# Fitting a minibinder to a bacterial dehydratase

The target is a bacterial 4a-hydroxytetrahydrobiopterin dehydratase. Its binding site runs along one helix and takes in a few residues at the C-terminus.

Target sequence: MARNTKALSDSQIKKLAPTWRVKKKQLYKKFIFSNFSDALGFIVQIGVEAERLDHHPTIHNTYNKVEIYLSTHSINGLSTLDIKLADNIDNI

The starting design is a helical minibinder of 89 residues: SRLERAARRLLNFLRREGALDEVKVVEDAVAEFEAVRARGGSLKEKNKVVKKMVNSLVPYIISLGERDGAKAEEFIRLFIRLGVEILDN

Co-folded model of the target and the binder:
């Protein structure tokens, strides 16, 4: 059931996604892999999680480095969808 | 079911491409998922099935993308759909 998306406060974000950094109203985390193939496999798995939530990240990849940025564009901020996707990514 | 449909579409793609090693990877992943589901397995166990399947197919994604970007896009879409159905069921 769809619900209106609401922006989370800074304190809510710190409590709900403590291992992610907040940068310019985005959640950010960097992941380092042994090689490009492992990084690409991780990106594909993020694709599965993004499709499950119908909520998609910005992904920057350079060889074995994957940087993930999460935000909810419609509210110019962070919502519970960003938290859920962050949690799902952490469990890959 | 949606899972059976997603698996069939992906397997049909791979068979048309002659990607028989990859067919076996997908067949094994579906069989492993069914075993996990039959024993009441957790989302964590289902995630392991998807992760193993993804990692086994990365070389194919790369090689297909080098040959035919449009086919690689189709494969990835079909593959992501199967992953979604495994995790949601």
């Amino acid at each position: 059931m769809a619900r209106n998306t609401k922006a989370l406060s800074d304190s809510q974000i710190k409590k709900l996604a403590p291992t992610w950094r907040v940068k310019k109203k985005q959640l950010y985390k960097k992941f380092i892999f042994s090689n490009f193939s492992d990084a690409l496999g991780f990106i594909v798995q993020i694709g599965v999680e993004a499709e499950r939530l119908d909520h998609h990240p910005t992904i920057h990849n350079t060889y074995n480095k994957v940087e993930i940025y999460l935000s909810t564009h419609s509210i110019n901020g962070l919502s519970t969808l960003d938290i859920k996707l962050a949690d799902n990514i952490d469990n890959i | 079911s949606r899972l059976e449909r997603a698996a069939r579409r992906l397997l049909n793609f791979l068979r048309r491409e002659g990607a028989l090693d990859e067919v076996k990877v997908v067949e094994d992943a579906v069989a492993e998922f069914e075993a996990v589901r039959a024993r009441g397995g957790s989302l964590k166990e289902k995630n392991k099935v998807v992760k193993k399947m993804v990692n086994s197919l990365v070389p194919y994604i790369i090689s297909l993308g080098e040959r035919d970007g449009a086919k690689a896009e189709e494969f990835i879409r079909l593959f992501i759909r199967l992953g979604v159905e495994i995790l949601d069921n």

Every structure and every effect described here comes from computer prediction rather than measurement.

On the target, L40, G41, V44, G47 and V48 form a nonpolar strip, bordered by Q45 and the charged E49, E51 and R52. The binder covers this site with its third and fourth helices. Each step makes one or more changes to the running best and is judged against it.

## The edge of the site and the binder's scaffold

Step 1 makes the change N47R, and the design is predicted to bind far better. In the binder's third helix, N47 only grazes the target's E49. The longer, positively charged arginine forms a salt bridge with E49, hydrogen-bonds to the target's N88, and rests against both N88 and N91. The binder's L87 also gains contact with the target's V48. These gains apparently outweigh the nearby positive charge of the target's R52, and N47R is carried forward.

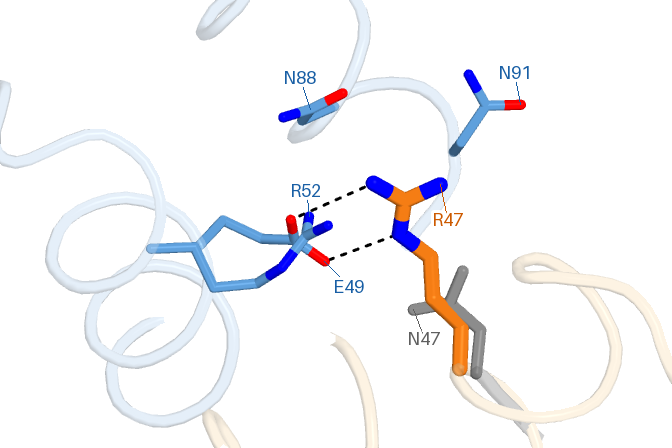
N47R beside the target's E49, R52, N88 and N91, with the old side chain in gray, the new one in orange and target residues in blue. In every panel, a dashed line is a polar contact in that particular model; a bond that most other predictions lack is treated as absent in the text.

Step 2 combines R9E, D21E and F79L, and the modelled interaction gets stronger. Positions 9 and 21, in the binder's first two helices, have no lasting contact with the target before or after. In the fourth helix, F79 lies against the target's V44, which the smaller leucine hardly reaches, while the binder's V84 gains contact with the target's V48. The helix may settle differently, but no single change can take the credit. All three join the running best.

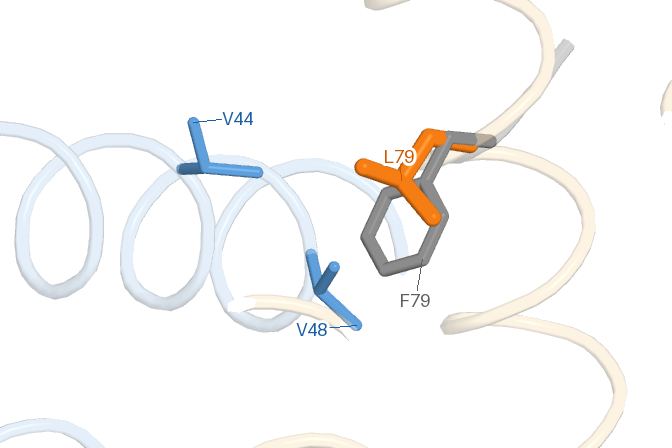
F79L with the target's V44 and V48.

Step 3 tries A7V, which leaves predicted binding about the same. Neither alanine nor valine at this first-helix position engages the target, so the added bulk has no obvious partner there. The change is not kept.

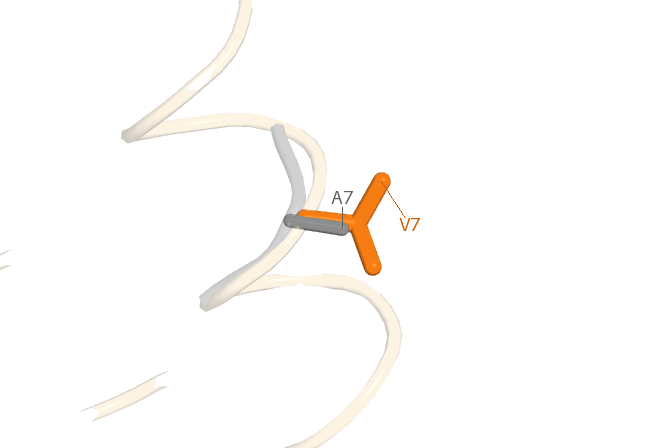
A7V, with no target residue near enough to be drawn.

## The third helix and positions away from the site

With R47D, V54R and I61Y together, step 4 is far less likely to bind, by the model. In the running best, R47 pairs with the target's E49, V54 nestles against the target's G41, V44 and Q45, and I61 brushes the target's L40 and V44. The variant cannot be placed reliably, so its contacts are unknown. An acid facing E49 and a large charged group on the nonpolar strip are both plausible causes.

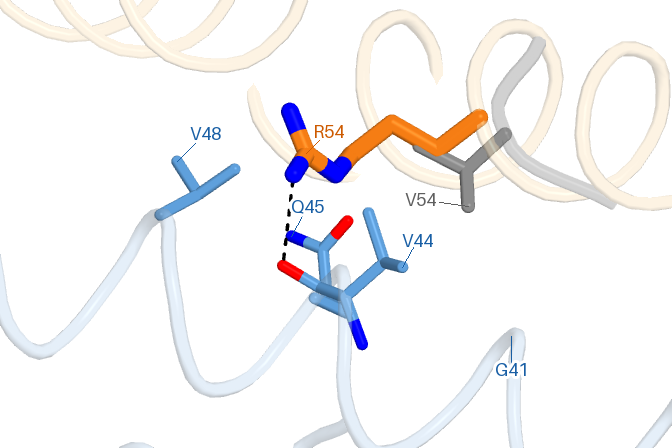
V54R with the target's G41, V44, Q45 and V48.

Step 5 brings in R47K, N55R and P59S, and it underperforms in silico. Lysine keeps the salt bridge to the target's E49 but loses arginine's contacts with N88 and N91, and the binder's L87 comes away from the target's V48. R55 lies against the target's G41 and hydrogen-bonds to Q45, both of which N55 only skims, while position 59 stays out of contact. The new interactions seem not to repay the losses, and the running best stands.

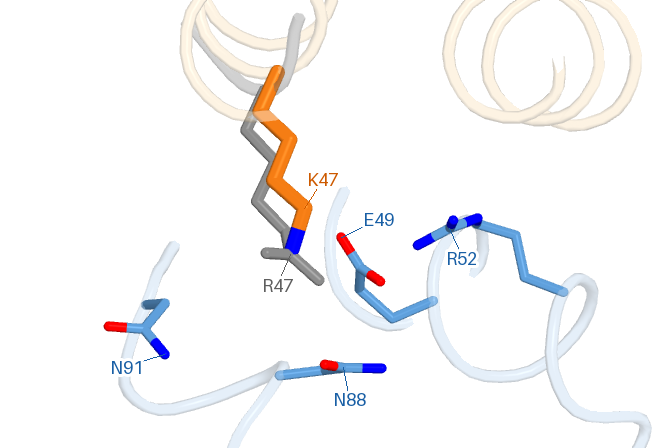
R47K with the target's E49, R52, N88 and N91.

Step 6 makes A6S, D28E and A70E, with no appreciable change in the modelled interaction. These positions lie in the binder's first, second and fourth helices, and none holds a contact with the target in either form. The set appears tolerated but is not carried forward.

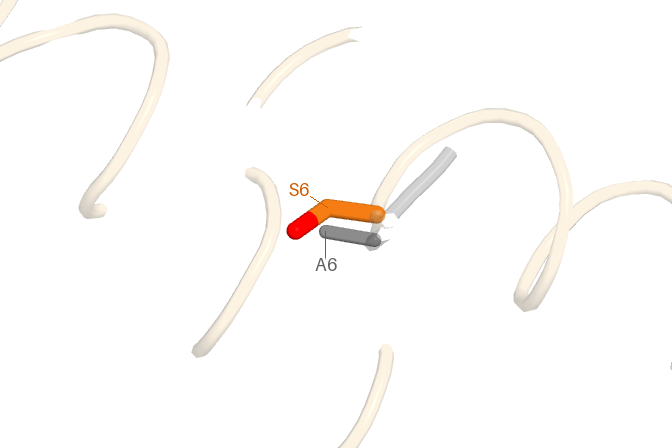
A6S, with no target residue within drawing range.

## Along the nonpolar strip

Step 7, I80Y, is predicted to diminish binding. In the binder's fourth helix, I80 sits on the target's G47, V48 and E51. Tyrosine keeps those partners and adds V44, but the binder's V84 and L87 both lose contact with the target's V48. The large ring probably props the helix away from the strip, so that one residue touches more at its neighbors' expense. Isoleucine stays.

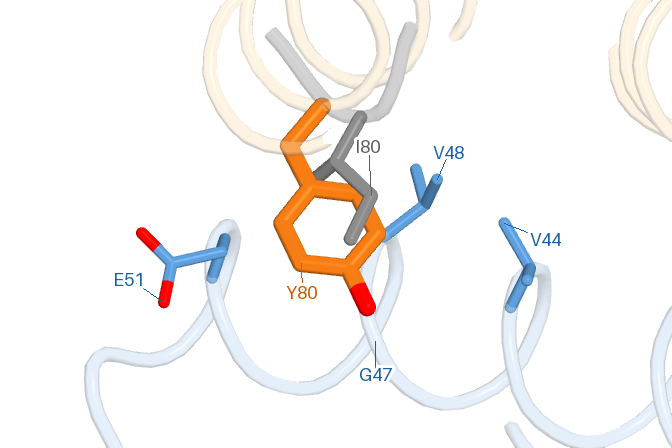
I80Y against the target's V44, G47, V48 and E51.

Step 8 combines R47S, L79V and I80S and is predicted to bind far worse. All three side chains shrink, and no dependable arrangement of the complex emerges. Serine is likely too short to replace R47 at the target's E49, and too small and polar to replace I80 over the target's G47 and V48. L79 has little contact to lose, though the three effects cannot be separated.

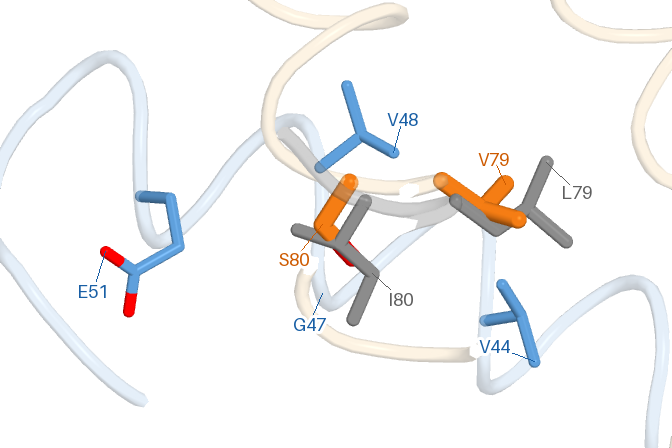
I80S and L79V with the target's V44, G47, V48 and E51.

In step 9, R47L, V54G and G83Y make the modelled interaction much weaker. The binder's placement is again uncertain, so only the old contacts offer clues. Leucine cannot form R47's salt bridge, and glycine removes the side chain with which V54 covers the strip. The binder's G83 lies just within reach of the target's V48, where a tyrosine may not fit.

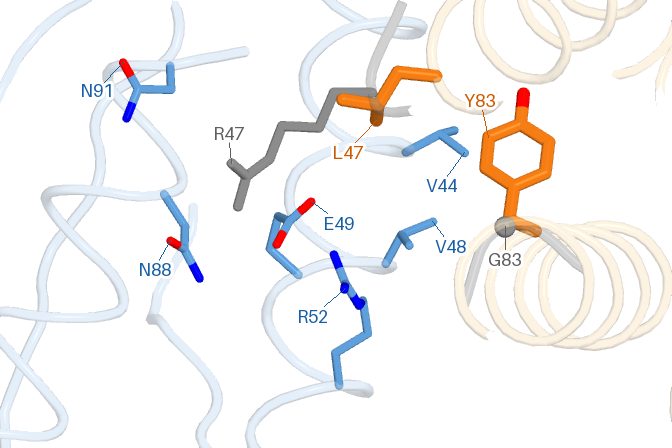
R47L and G83Y with the target's V44, V48, E49, R52, N88 and N91.

Step 10 tests N55E, and the design is less likely to bind, by the model. In the third helix, N55 lightly touches the target's G41 and Q45, and glutamate retains only a faint contact with Q45. So small a difference does not explain the result.

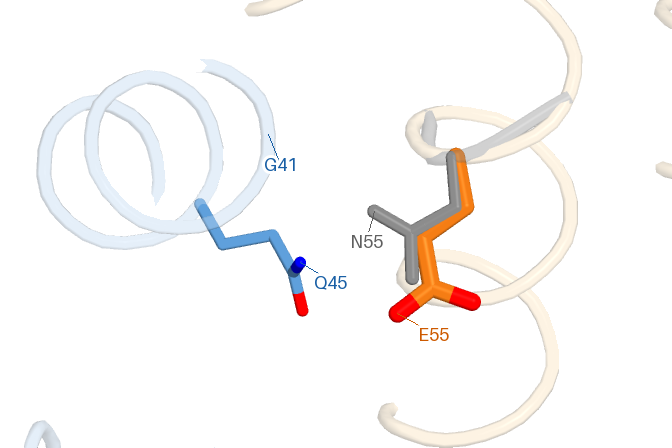
N55E near the target's G41 and Q45.

## Around the target's Q45 and E49

Step 11 makes R47D alone, which underperforms by a wide margin in silico. The salt bridge with the target's E49 gives way to two negative charges close together, and the contacts with the target's N88 and N91 disappear. The binder's L87 also leaves the target's V48. Repulsion probably adds to the cost of these lost interactions.

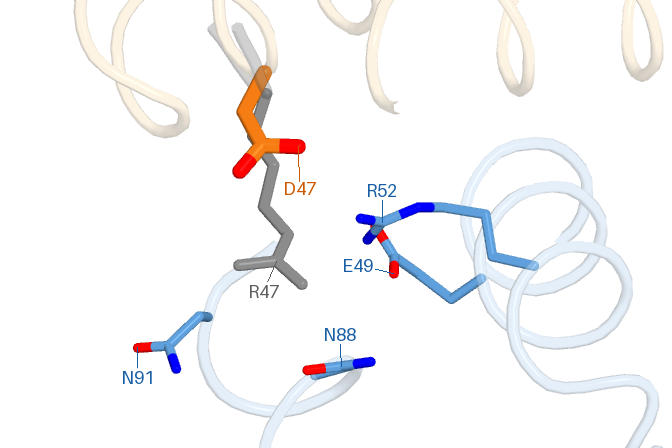
R47D with the target's E49, R52, N88 and N91.

Step 12, V54Q, is predicted to diminish binding sharply. Valine fits against the target's G41, V44 and Q45, whereas glutamine keeps only V44. A glycine leaves a shallow hollow on a helix surface, and a compact nonpolar side chain likely suits the one at G41 better than a longer, polar amide does.

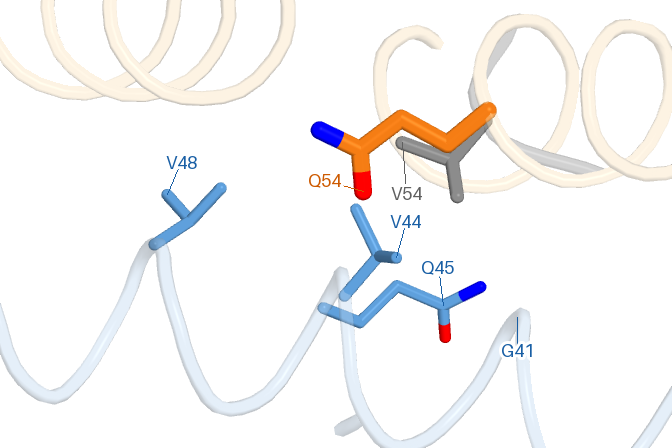
V54Q facing the target's G41, V44, Q45 and V48.

Step 13 joins R47A, K51Q and V54Q, and the modelled interaction gets far weaker. A47 has no stable contact with the target. The binder's K51, one turn along the third helix, spans the target's Q45 and I92, but glutamine reaches only Q45. Q54 again holds only the target's V44, and the binder's L87 loses the target's V48. Since V54Q alone is very costly, this step says little about K51Q.

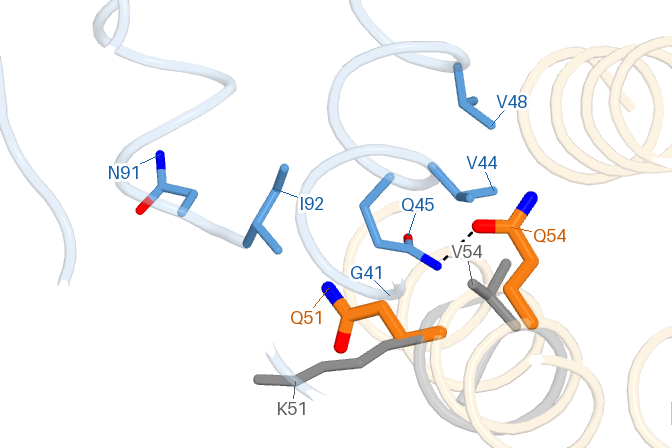
V54Q and K51Q with the target's G41, V44, Q45, V48, N91 and I92.

## Charged side chains on and off the interface

Step 14 isolates D28E, which performs on a par with the running best in silico. The change lengthens a second-helix side chain while keeping its charge, and neither version engages the target. This agrees with step 6, and D28 remains.

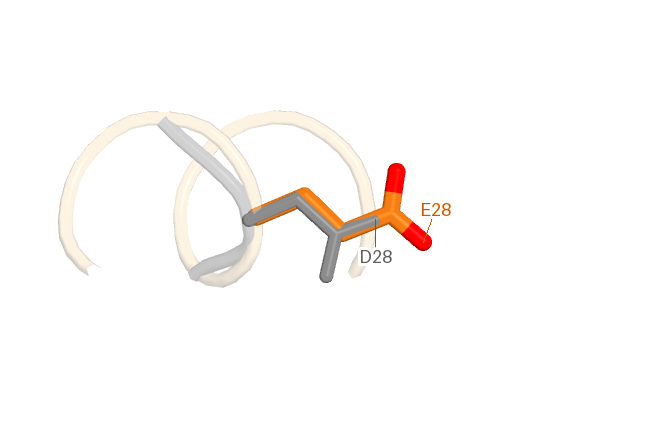
D28E, with no target residue close enough to appear.

Step 15 makes R47K by itself, and the design is predicted to bind worse. Lysine still pairs with the target's E49 and still sits near R52, but it lacks the hydrogen bond to the target's N88 and the contact with N91. Charge therefore seems to be only part of arginine's contribution. Its broad guanidinium group can serve several partners at once more readily than lysine's single amino group.

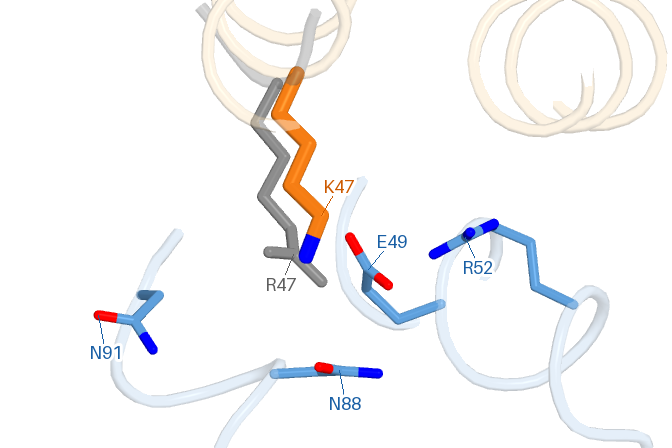
R47K beside the target's E49, R52, N88 and N91.

With D88E, step 16 is about as likely to bind as the running best, by the model. Near the end of the binder's fourth helix, D88 forms a salt bridge with the target's R52, while glutamate simply leans against that arginine. This suggests that the exact pairing matters little, at least while an acid remains nearby. The change is not kept.

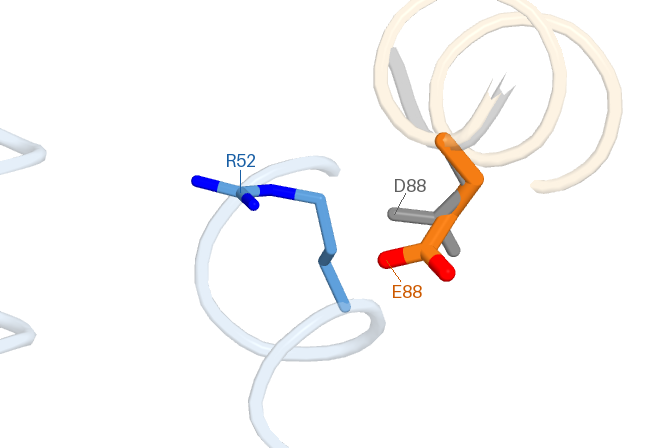
D88E with the target's R52.

Step 17 introduces K51I and is predicted to bind much worse. Isoleucine contacts the target's Q45 and I92, as lysine does, and the binder's D88 even gains packing against the target's R52. However, the binder's R47 loses its hydrogen bond to the target's N88. The branched side chain may disturb its neighbor, or lysine's charge may matter, but the contacts do not fully account for so large a drop.

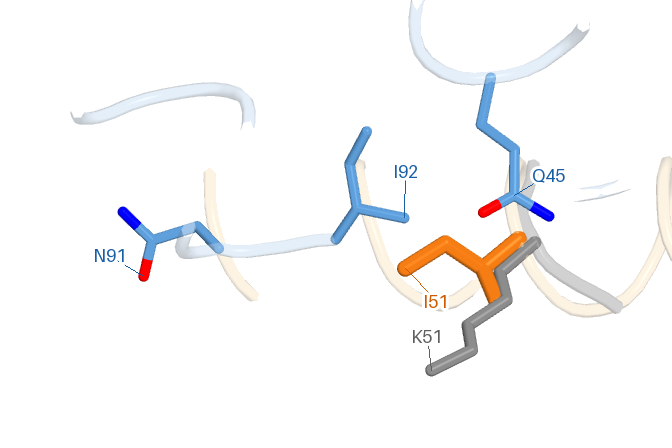
K51I with the target's Q45, N91 and I92.

In step 18, R47T weakens the modelled interaction greatly. Threonine only brushes the target's N91 and I92, with no salt bridge to E49 and no hydrogen bond to N88. Polarity alone appears insufficient at a position that calls for both reach and positive charge.

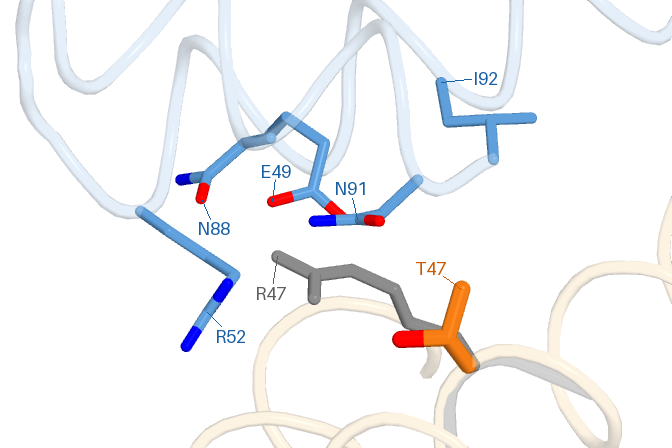
R47T with the target's E49, R52, N88, N91 and I92.

Step 19 combines K51H, I61V and D88R, and it underperforms heavily in silico. H51 keeps the target's Q45 but loses I92, and the binder's R47 slips off the target's N91. V61 still grazes the target's L40 but no longer V44. R88 lies against the target's R52 and hydrogen-bonds to its backbone, replacing a salt bridge with a meeting of two arginines. Disruption around position 51 would fit step 17, though any of the three changes may contribute.

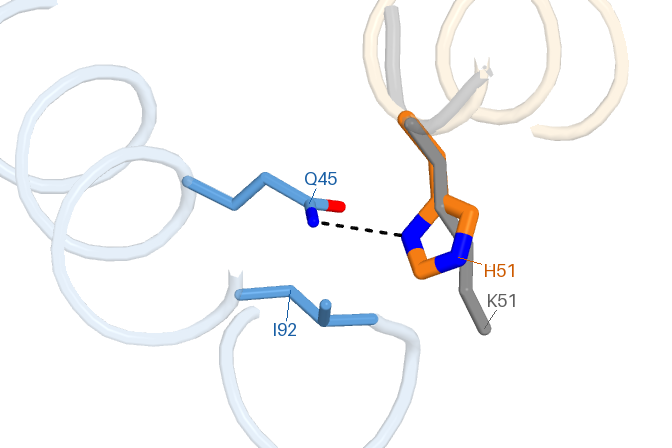
K51H with the target's Q45 and I92.

## The interface as a whole

The best design overall comes from step 2. It carries R9E, D21E, N47R and F79L, has a confidently modelled interface, and is predicted to bind far better than the start.

Its sequence is: SRLERAARELLNFLRREGALEEVKVVEDAVAEFEAVRARGGSLKEKRKVVKKMVNSLVPYIISLGERDGAKAEEFIRLLIRLGVEILDN

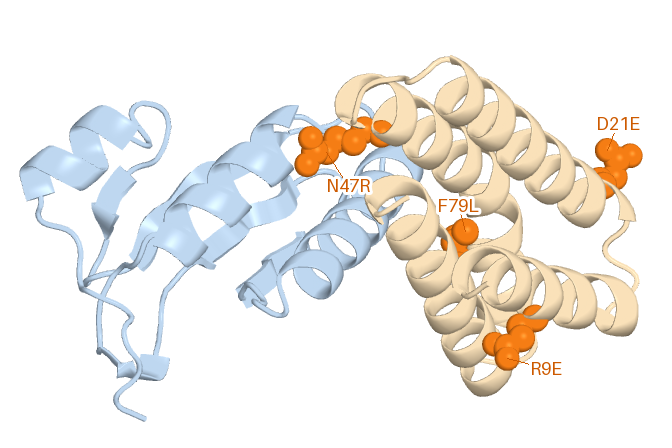
The whole final complex, with the target in pale blue, the binder in pale orange and the side chains that differ from the start as orange spheres.

The predictions favor a binder that covers the target's nonpolar strip with aliphatic side chains. The binder's V54 fits at the target's G41 and V44, its V58 and I62 cover the target's L40, and its I80, V84 and L87 gather around the target's V48. Single changes support a compact nonpolar residue at 54 and a moderately sized one at 80, while the case for the others rests on contacts alone.

At the rim, the predictions favor arginine at binder position 47, where it reaches the target's E49, N88 and N91 together, and lysine at 51, across the target's Q45 and I92. Either acid serves at binder position 88, opposite the target's R52. They disfavor a short, neutral or acidic residue at 47, where even lysine is only a partial substitute, along with isoleucine at 51, a long polar side chain at 54, glutamate at 55 and a bulky tyrosine at 80.